Q: The target is a Nif11-like leader peptide family natural product from Chlorobiaceae, possibly just one domain of it.

Target sequence: MSLDDARLFIDRVRSDDDFSTRLSQTETIENRLRIARVEGFEFTIEEFENALVYYGGELMNPRLARLIHSDTG

Starting minibinder, 91 residues: MSRRERREEEEERELEEALERQKKLFRYVIRLIEKLPEEEQPSLLRDLAEDVITFLRLFGALASRRKIVKFVREVFSKYPELAEYVIEELQ

The predicted pose of the binder on its target:
Amino acid sequence: MSLDDARLFIDRVRSDDDFSTRLSQTETIENRLRIARVEGFEFTIEEFENALVYYGGELMNPRLARLIHSDTG
Amino acid sequence: MSRRERREEEEERELEEALERQKKLFRYVIRLIEKLPEEEQPSLLRDLAEDVITFLRLFGALASRRKIVKFVREVFSKYPELAEYVIEELQ
Repeated sequence: MSLDDARLFIDRVRSDDDFSTRLSQTETIENRLRIARVEGFEFTIEEFENALVYYGGELMNPRLARLIHSDTG
Repeated sequence: MSRRERREEEEERELEEALERQKKLFRYVIRLIEKLPEEEQPSLLRDLAEDVITFLRLFGALASRRKIVKFVREVFSKYPELAEYVIEELQ
């Protein structure tokens, strides 16, 4: 459905241990996506990956980020 | 095969491709760390392990535990003690 839904899903996983535990107890991506849809989050794998890139850009250790940046130079 | 089965296979393949791209990035960072003086490497490898943990806590919402364990062991294939640390943190 949207990148915003993917972002909200990730926020929910980070803040809600019970939700995270429910997801970890399912075996398939289809069932995990179904759980997300029941909770009001609808997104594609591409949207989920794009949402993670946003978090990765804010969460990666600055020393490692500088290492990657200097090598592409 | 049914439309539902095709969609499930596509979603699984997309997830595996996303994991593969991220694995390549983390392995590339390890190679960059290995170019640095040996005394600098342990702290950077630990920093990387923490970033891997953070990534997998978020991405693991869609990935099975088996995929996560395999991913960690492949990223840290040269550093098995660090791999086991990461796996323990992701229990």

Where do they meet?

A: The binder's first two helices lie against a mostly helical target surface. Hydrophobic target residues such as Ile29, Leu33, Phe48, Leu52 and Leu64 sit among charged ones, including Glu30, Arg32, Glu49 and Arg63. All structures and binding outcomes here are computed predictions, with nothing measured. Each variant mutates the incumbent, the best binder design so far, and is compared with it.

Q: Which way does predicted binding move for Leu62 to His?

A: It deteriorates, so the starting design stays. Leu62, in the binder's second helix, rests against target Leu33 and Phe48. The variant has no reliably modelled pose, but a polar ring probably suits these oily neighbours poorly.

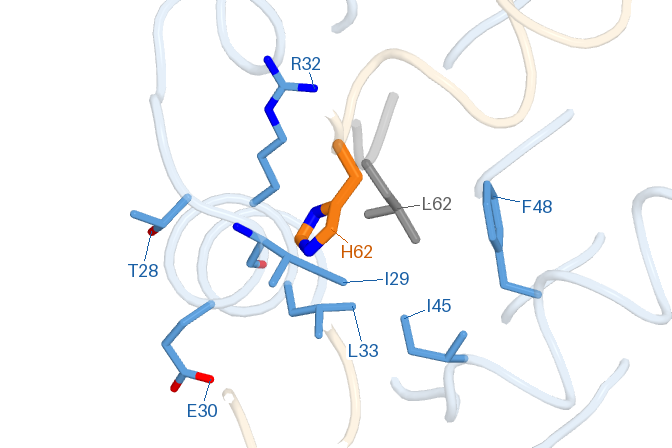
Leu62 to His overlaid on the earlier pose, with the old side chain gray, the new one orange and target residues, including Leu33 and Phe48, blue. Dashes in these pictures mark polar contacts in a single prediction; the description keeps to bonds found in a majority of the models.

Q: Assume Arg21 becomes Ala. Is binding predicted to drop?

A: Yes, and the mutation is discarded. Arg21, in the binder's first helix, forms a salt bridge with target Glu49. Alanine has neither the reach nor the charge for that, which may be why the binder's placement becomes uncertain.

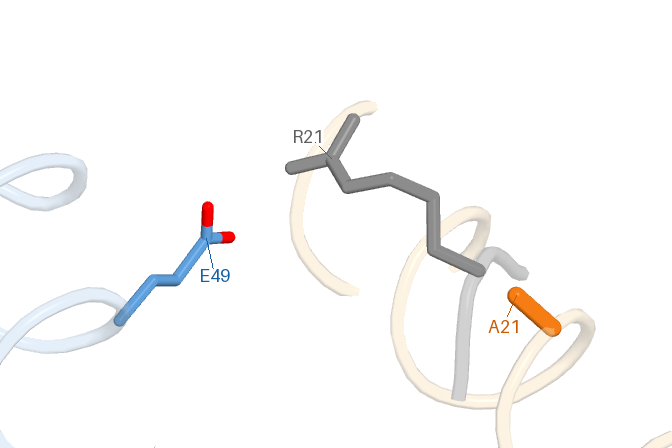
Arg21 to Ala beside target Glu49.

Q: Is Ala63 to Trp a stronger binder, a weaker one or unchanged in the predictions?

A: A weaker one, so the incumbent stands. Binder Ala63, in a loop after the second helix, hydrogen-bonds through its backbone to target Arg32. No dependable pose emerges with tryptophan, whose bulk may disrupt that close approach.

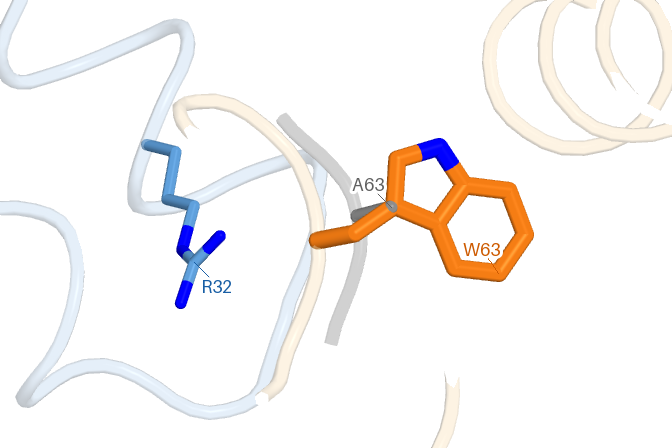
Ala63 to Trp near target Arg32.

Q: For Gln22 to Phe, what is the direction of any predicted change?

A: Binding improves greatly, and this variant becomes the incumbent. Gln22, in the binder's first helix, has no consistent partner, whereas phenylalanine lies against target Glu49, Leu52 and Val53. Covering that largely hydrophobic patch apparently outweighs the loss of binder Thr54's contact with target Leu59.

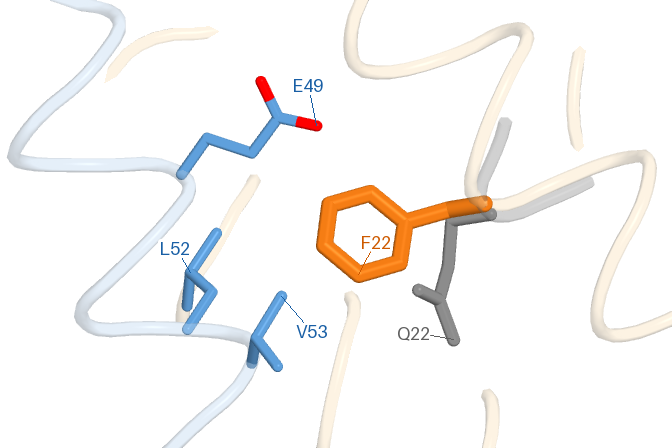
Gln22 to Phe with target Glu49, Leu52 and Val53.

Q: Suppose Arg4 becomes Gln. Does predicted binding fall?

A: No, it stays about level, and Arg4 is retained. In the incumbent, this residue near the start of the first helix forms a salt bridge with target Glu30. Glutamine keeps the contact without the charge pairing, so the bridge seems to contribute little.

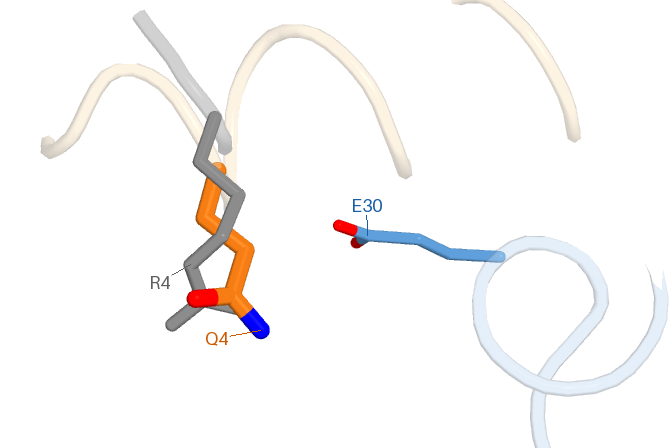
Arg4 to Gln beside target Glu30.

Q: How would you class Arg21 to Tyr: stronger, weaker or no change?

A: Much weaker by prediction, so it is dropped. The salt bridge to target Glu49 is no longer possible, and the pose is unresolved. With both a small and a large neutral replacement faring badly, the missing charge is a likely cause.

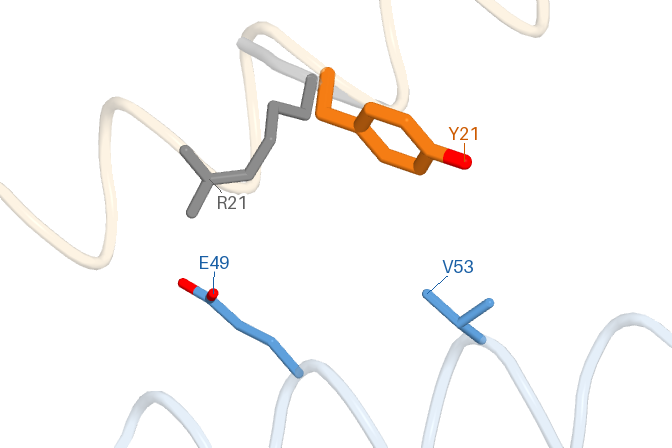
Arg21 to Tyr with target Glu49 and Val53.

Q: Which way does binding go with Arg4 to Tyr plus Arg21 to His?

A: It is predicted to deteriorate, and neither is kept. Binder Tyr4 loses steady contact with target Glu30, while His21 offers target Glu49 a hydrogen bond in place of the salt bridge. Earlier variants point toward position 21, though this pair cannot separate the effects.

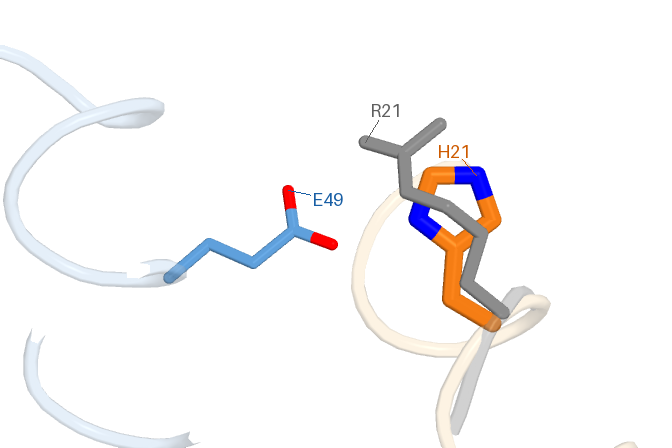
Arg21 to His beside target Glu49.

Q: If Ala61 becomes Glu, is binding expected to drop?

A: Yes, sharply, so alanine stays. Binder Ala61, late in the second helix, nestles against target Phe9 and Val13 while its backbone hydrogen-bonds to target Arg32. Glutamate yields no trustworthy pose, plausibly because this snug hydrophobic spot cannot take a longer, charged side chain.

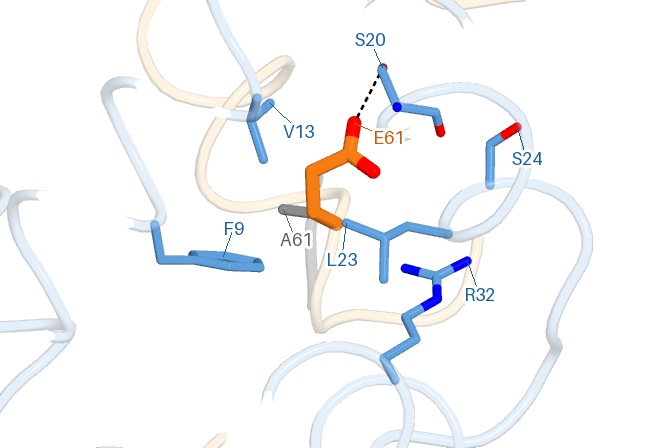
Ala61 to Glu with target Phe9, Val13 and Arg32.

Q: Stronger, weaker or unchanged for Glu8 to Asn with Arg21 to Pro?

A: Far weaker in the prediction, and both are discarded. Glu8, in the binder's first helix, touches the like-charged target Glu30, so neutralizing it could help. Proline, however, removes the bridge to target Glu49 and tends to break helices. With no settled pose, the effect of Asn8 is unknown.

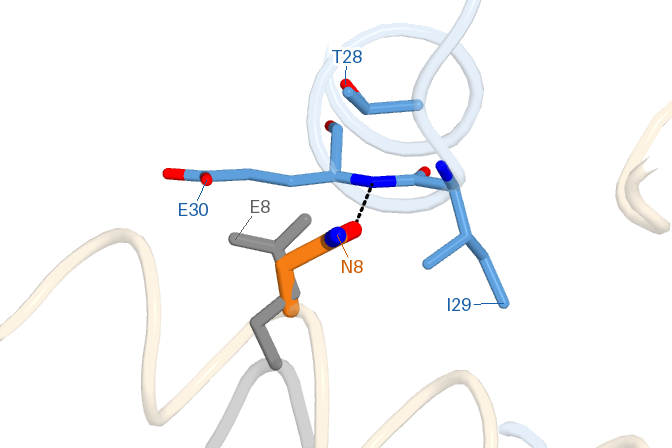
Glu8 to Asn with target Thr28, Ile29 and Glu30.

Q: What direction does binding take with Glu14 to Gln and Asp47 to Leu?

A: No clear change is predicted, so the incumbent remains. Binder Gln14 touches target Ile45 as glutamate does. In the second helix, Leu47 keeps contact with target Asn61 and Leu64, and leans on target Arg63 instead of forming a salt bridge. Binder Ser43's hydrogen bond to that arginine and Arg4's salt bridge also disappear. New packing may offset these losses, or they may matter little.

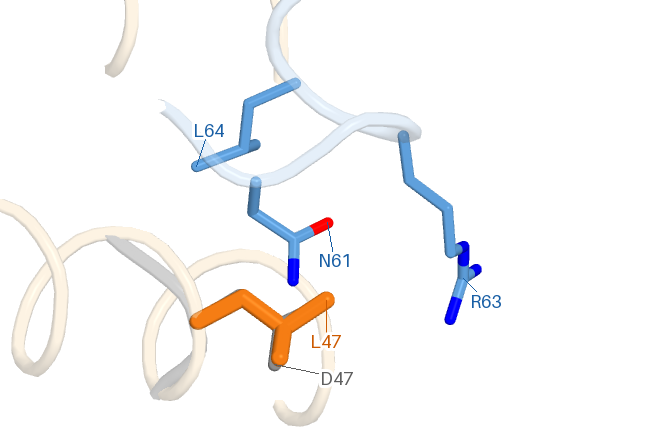
Asp47 to Leu with target Asn61, Arg63 and Leu64.

Q: Assume Arg21 to His comes with Ser43 to Asp. Is a drop predicted?

A: Yes, a large one, and neither carries forward. Binder His21 again makes only a hydrogen bond to target Glu49. Asp43, in the second helix, loses serine's hydrogen bond to target Arg63 and finds no lasting partner, despite its complementary charge. That bond also vanishes in the previous variant, so the contacts don't fully explain a fall this steep.

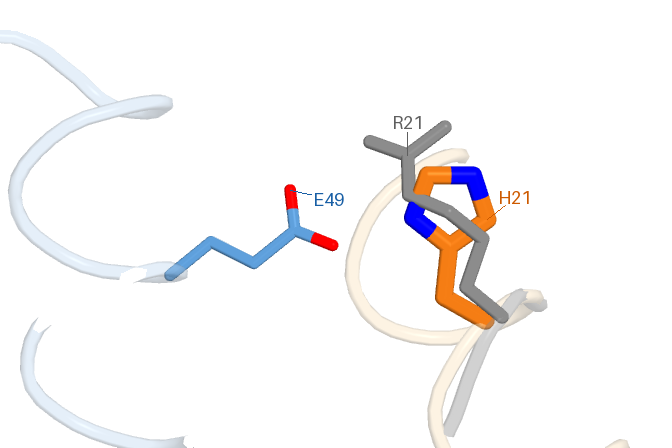
The Arg21 to His mutation of this pair, with target Glu49.

Q: Where does Ala18 to Tyr with Leu44 to Tyr belong: stronger, weaker or level?

A: Predicted binding is much weaker, so both are set aside. Binder Ala18, in the first helix, sits against target Glu49, and Leu44, in the second, against target Arg63 and Leu64. The variant cannot be placed with confidence, and either ring might crowd the interface.

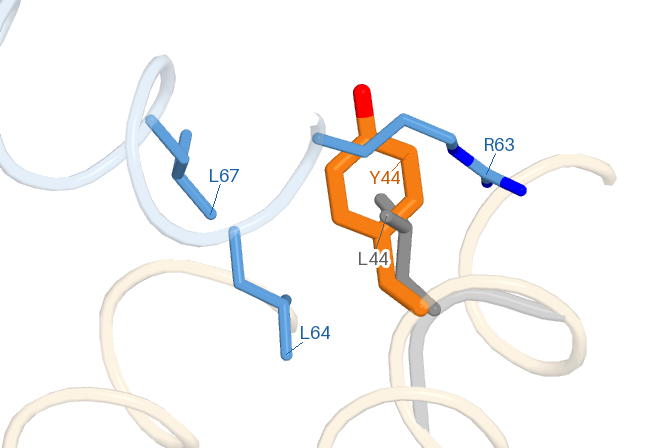
Leu44 to Tyr overlaid on the earlier pose, with target Arg63, Leu64 and Leu67.

Q: How does predicted binding shift with Arg4 to Ser and Phe22 to Gln?

A: It deteriorates greatly, and the incumbent holds. Binder Ser4 only grazes target Glu30, and Gln22 gives up the ring's contacts with target Glu49, Leu52 and Val53. Since this undoes the earlier large gain, losing the phenylalanine is the likelier cause.

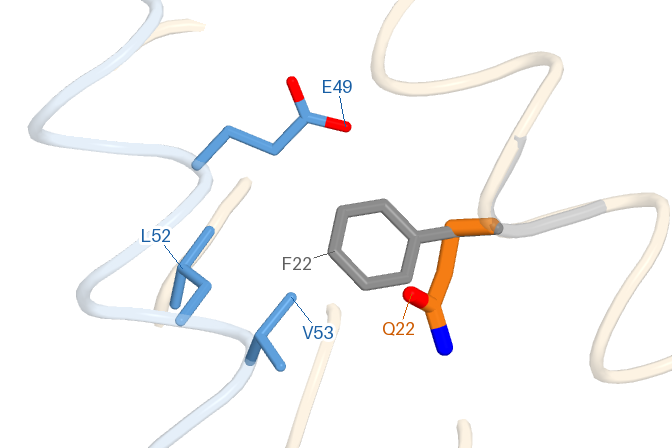
Phe22 to Gln with target Glu49, Leu52 and Val53.

Q: Suppose Arg4 becomes Asp. Does the prediction show a drop?

A: No, binding stays roughly level, and the mutation is not adopted. Aspartate makes no stable contact with target Glu30 or anything else on the target. Tolerating even a charge reversal suggests that binder position 4 is peripheral.

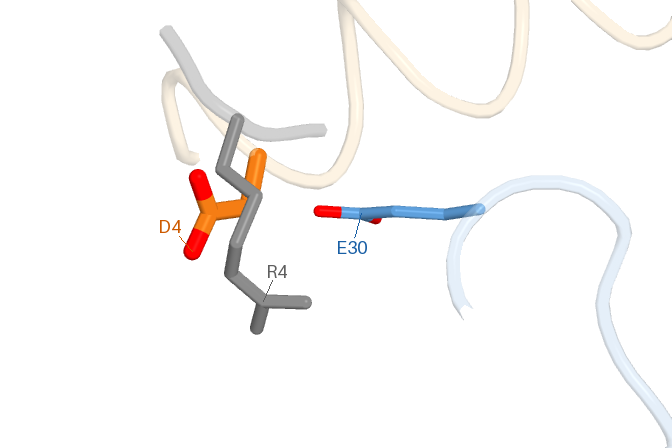
Arg4 to Asp near target Glu30.

Q: Is Leu58 to Ile stronger, weaker or no different?

A: It is a stronger binder by prediction and becomes the incumbent. Leu58, in the binder's second helix, contacts target Ile10, Arg14 and Leu52. Isoleucine keeps all three and adds target Phe48. The two side chains are the same size, so the different branching probably fits this pocket better.

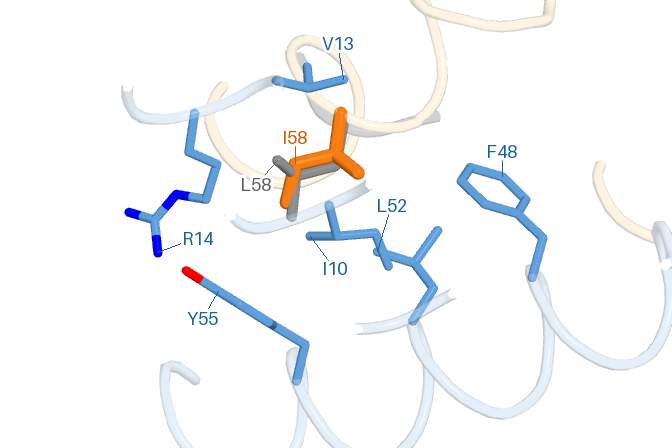
Leu58 to Ile with target Ile10, Arg14, Phe48 and Leu52.

Q: Which way does binding move for Glu11 to Leu with Phe55 to Tyr?

A: It is predicted to improve, and the new incumbent carries both. Leu11, in the binder's first helix, replaces a charge beside target Ile29 and Leu33 with a hydrophobic group and also reaches target Glu30. Binder Tyr55, in the second helix, keeps target Leu52 and adds target Gly56 and Leu59. Meanwhile, binder Glu8 gains hydrogen bonds to the backbone of target Ile29 and Glu30, and binder Phe22 loses touch with target Glu49. Either mutation could account for the gain.

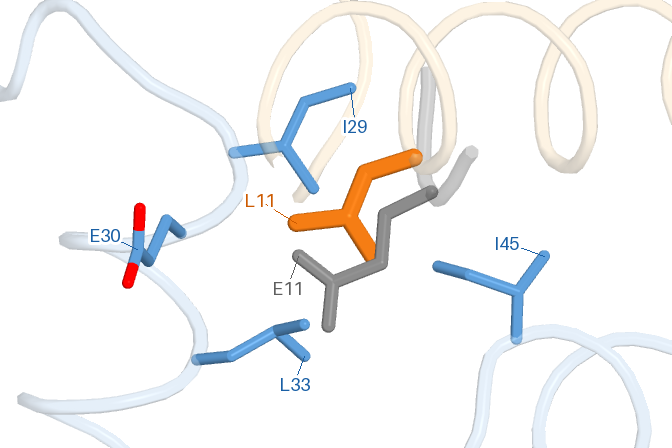
Glu11 to Leu with target Ile29, Glu30 and Leu33.

Q: Assume Leu15 becomes Phe. Is binding predicted to fall?

A: Yes, steeply, so leucine stays. Leu15, in the binder's first helix, lies against target Ile29 and Ile45. Phenylalanine keeps both and adds target Phe48, while binder Phe22 regains target Glu49. These contacts don't explain the loss, though the larger ring may strain the fit.

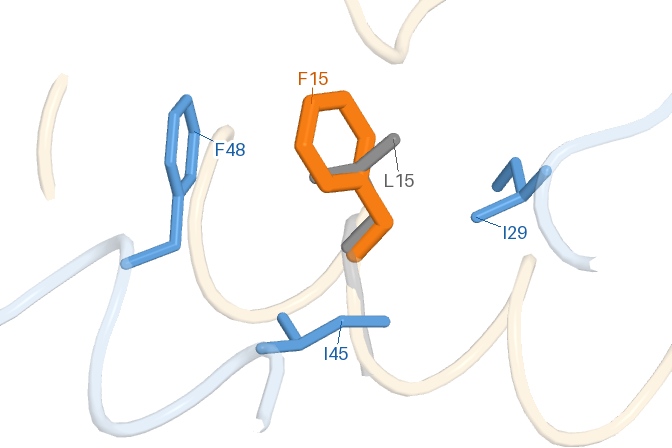
Leu15 to Phe with target Ile29, Ile45 and Phe48.

Q: Stronger, weaker or unchanged for binder Tyr55 to Phe?

A: Essentially unchanged in the prediction, and tyrosine is retained. Phenylalanine keeps target Leu52 but loses target Gly56 and Leu59, while binder Phe22 again touches target Glu49. Because this variant leaves only Leu11 from the earlier pair, that leucine probably supplies most of the pair's benefit.

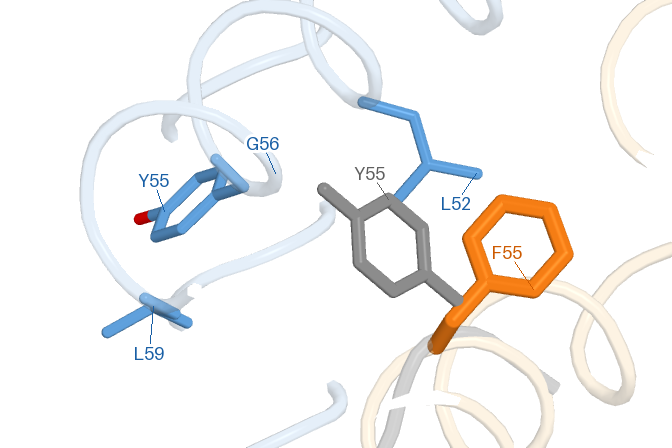
Binder Tyr55 to Phe with target Leu52, Gly56 and Leu59.

Q: What is the direction of any predicted change for Leu36 to Val?

A: There is little either way, so the incumbent stays. Leu36, in the loop between the binder's first two helices, rests on target Leu67, which the shorter valine only brushes. Binder Leu62 also loses a contact with target Phe9. Neither contact appears essential.

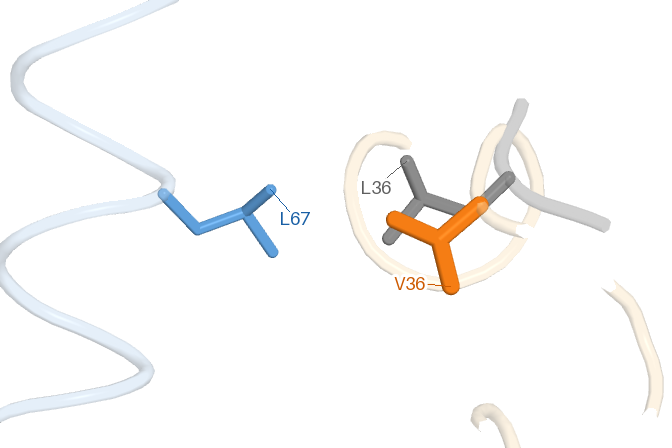
Leu36 to Val beside target Leu67.

Q: Which design is best overall?

A: The one carrying Glu11 to Leu, Gln22 to Phe, Phe55 to Tyr and Leu58 to Ile. It is predicted to bind far better than the starting design, with a confidently modelled interface.

Final sequence: MSRRERREEELERELEEALERFKKLFRYVIRLIEKLPEEEQPSLLRDLAEDVITYLRIFGALASRRKIVKFVREVFSKYPELAEYVIEELQ

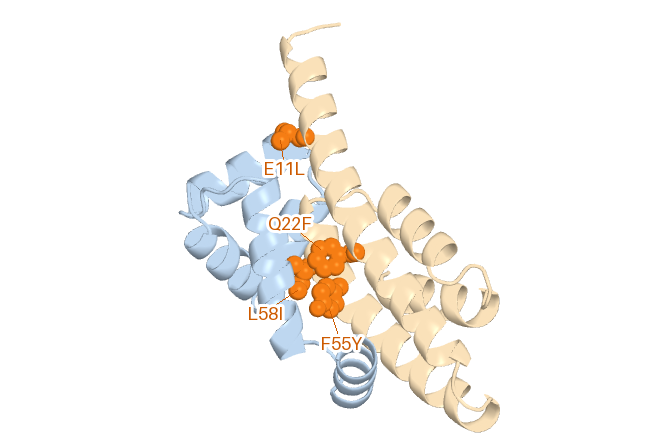
The final complex, with the target pale blue, the binder pale orange and side chains that differ from the start as orange spheres.

Q: What does this target want from a binder?

A: The predictions favor well-fitted hydrophobic side chains. On the binder, that means phenylalanine at 22 over target Leu52 and Val53, isoleucine at 58 reaching target Phe48, and probably leucine at 11 against target Ile29 and Leu33. They also favor keeping leucine at 15 and 62, and alanine at 61 and 63, where the backbone meets target Arg32. The charge with the best support is binder Arg21, paired with target Glu49, since every variant replacing it fares worse.

Binder position 4 tolerates glutamine or aspartate, 36 accepts valine, and 55 takes either phenylalanine or tyrosine. The predictions argue against glutamate at 61, histidine at 62, bulky rings at 15 or 63, and tyrosines at 18 and 44 together. They favor filling an unused hydrophobic patch over enlarging a side chain that already fits.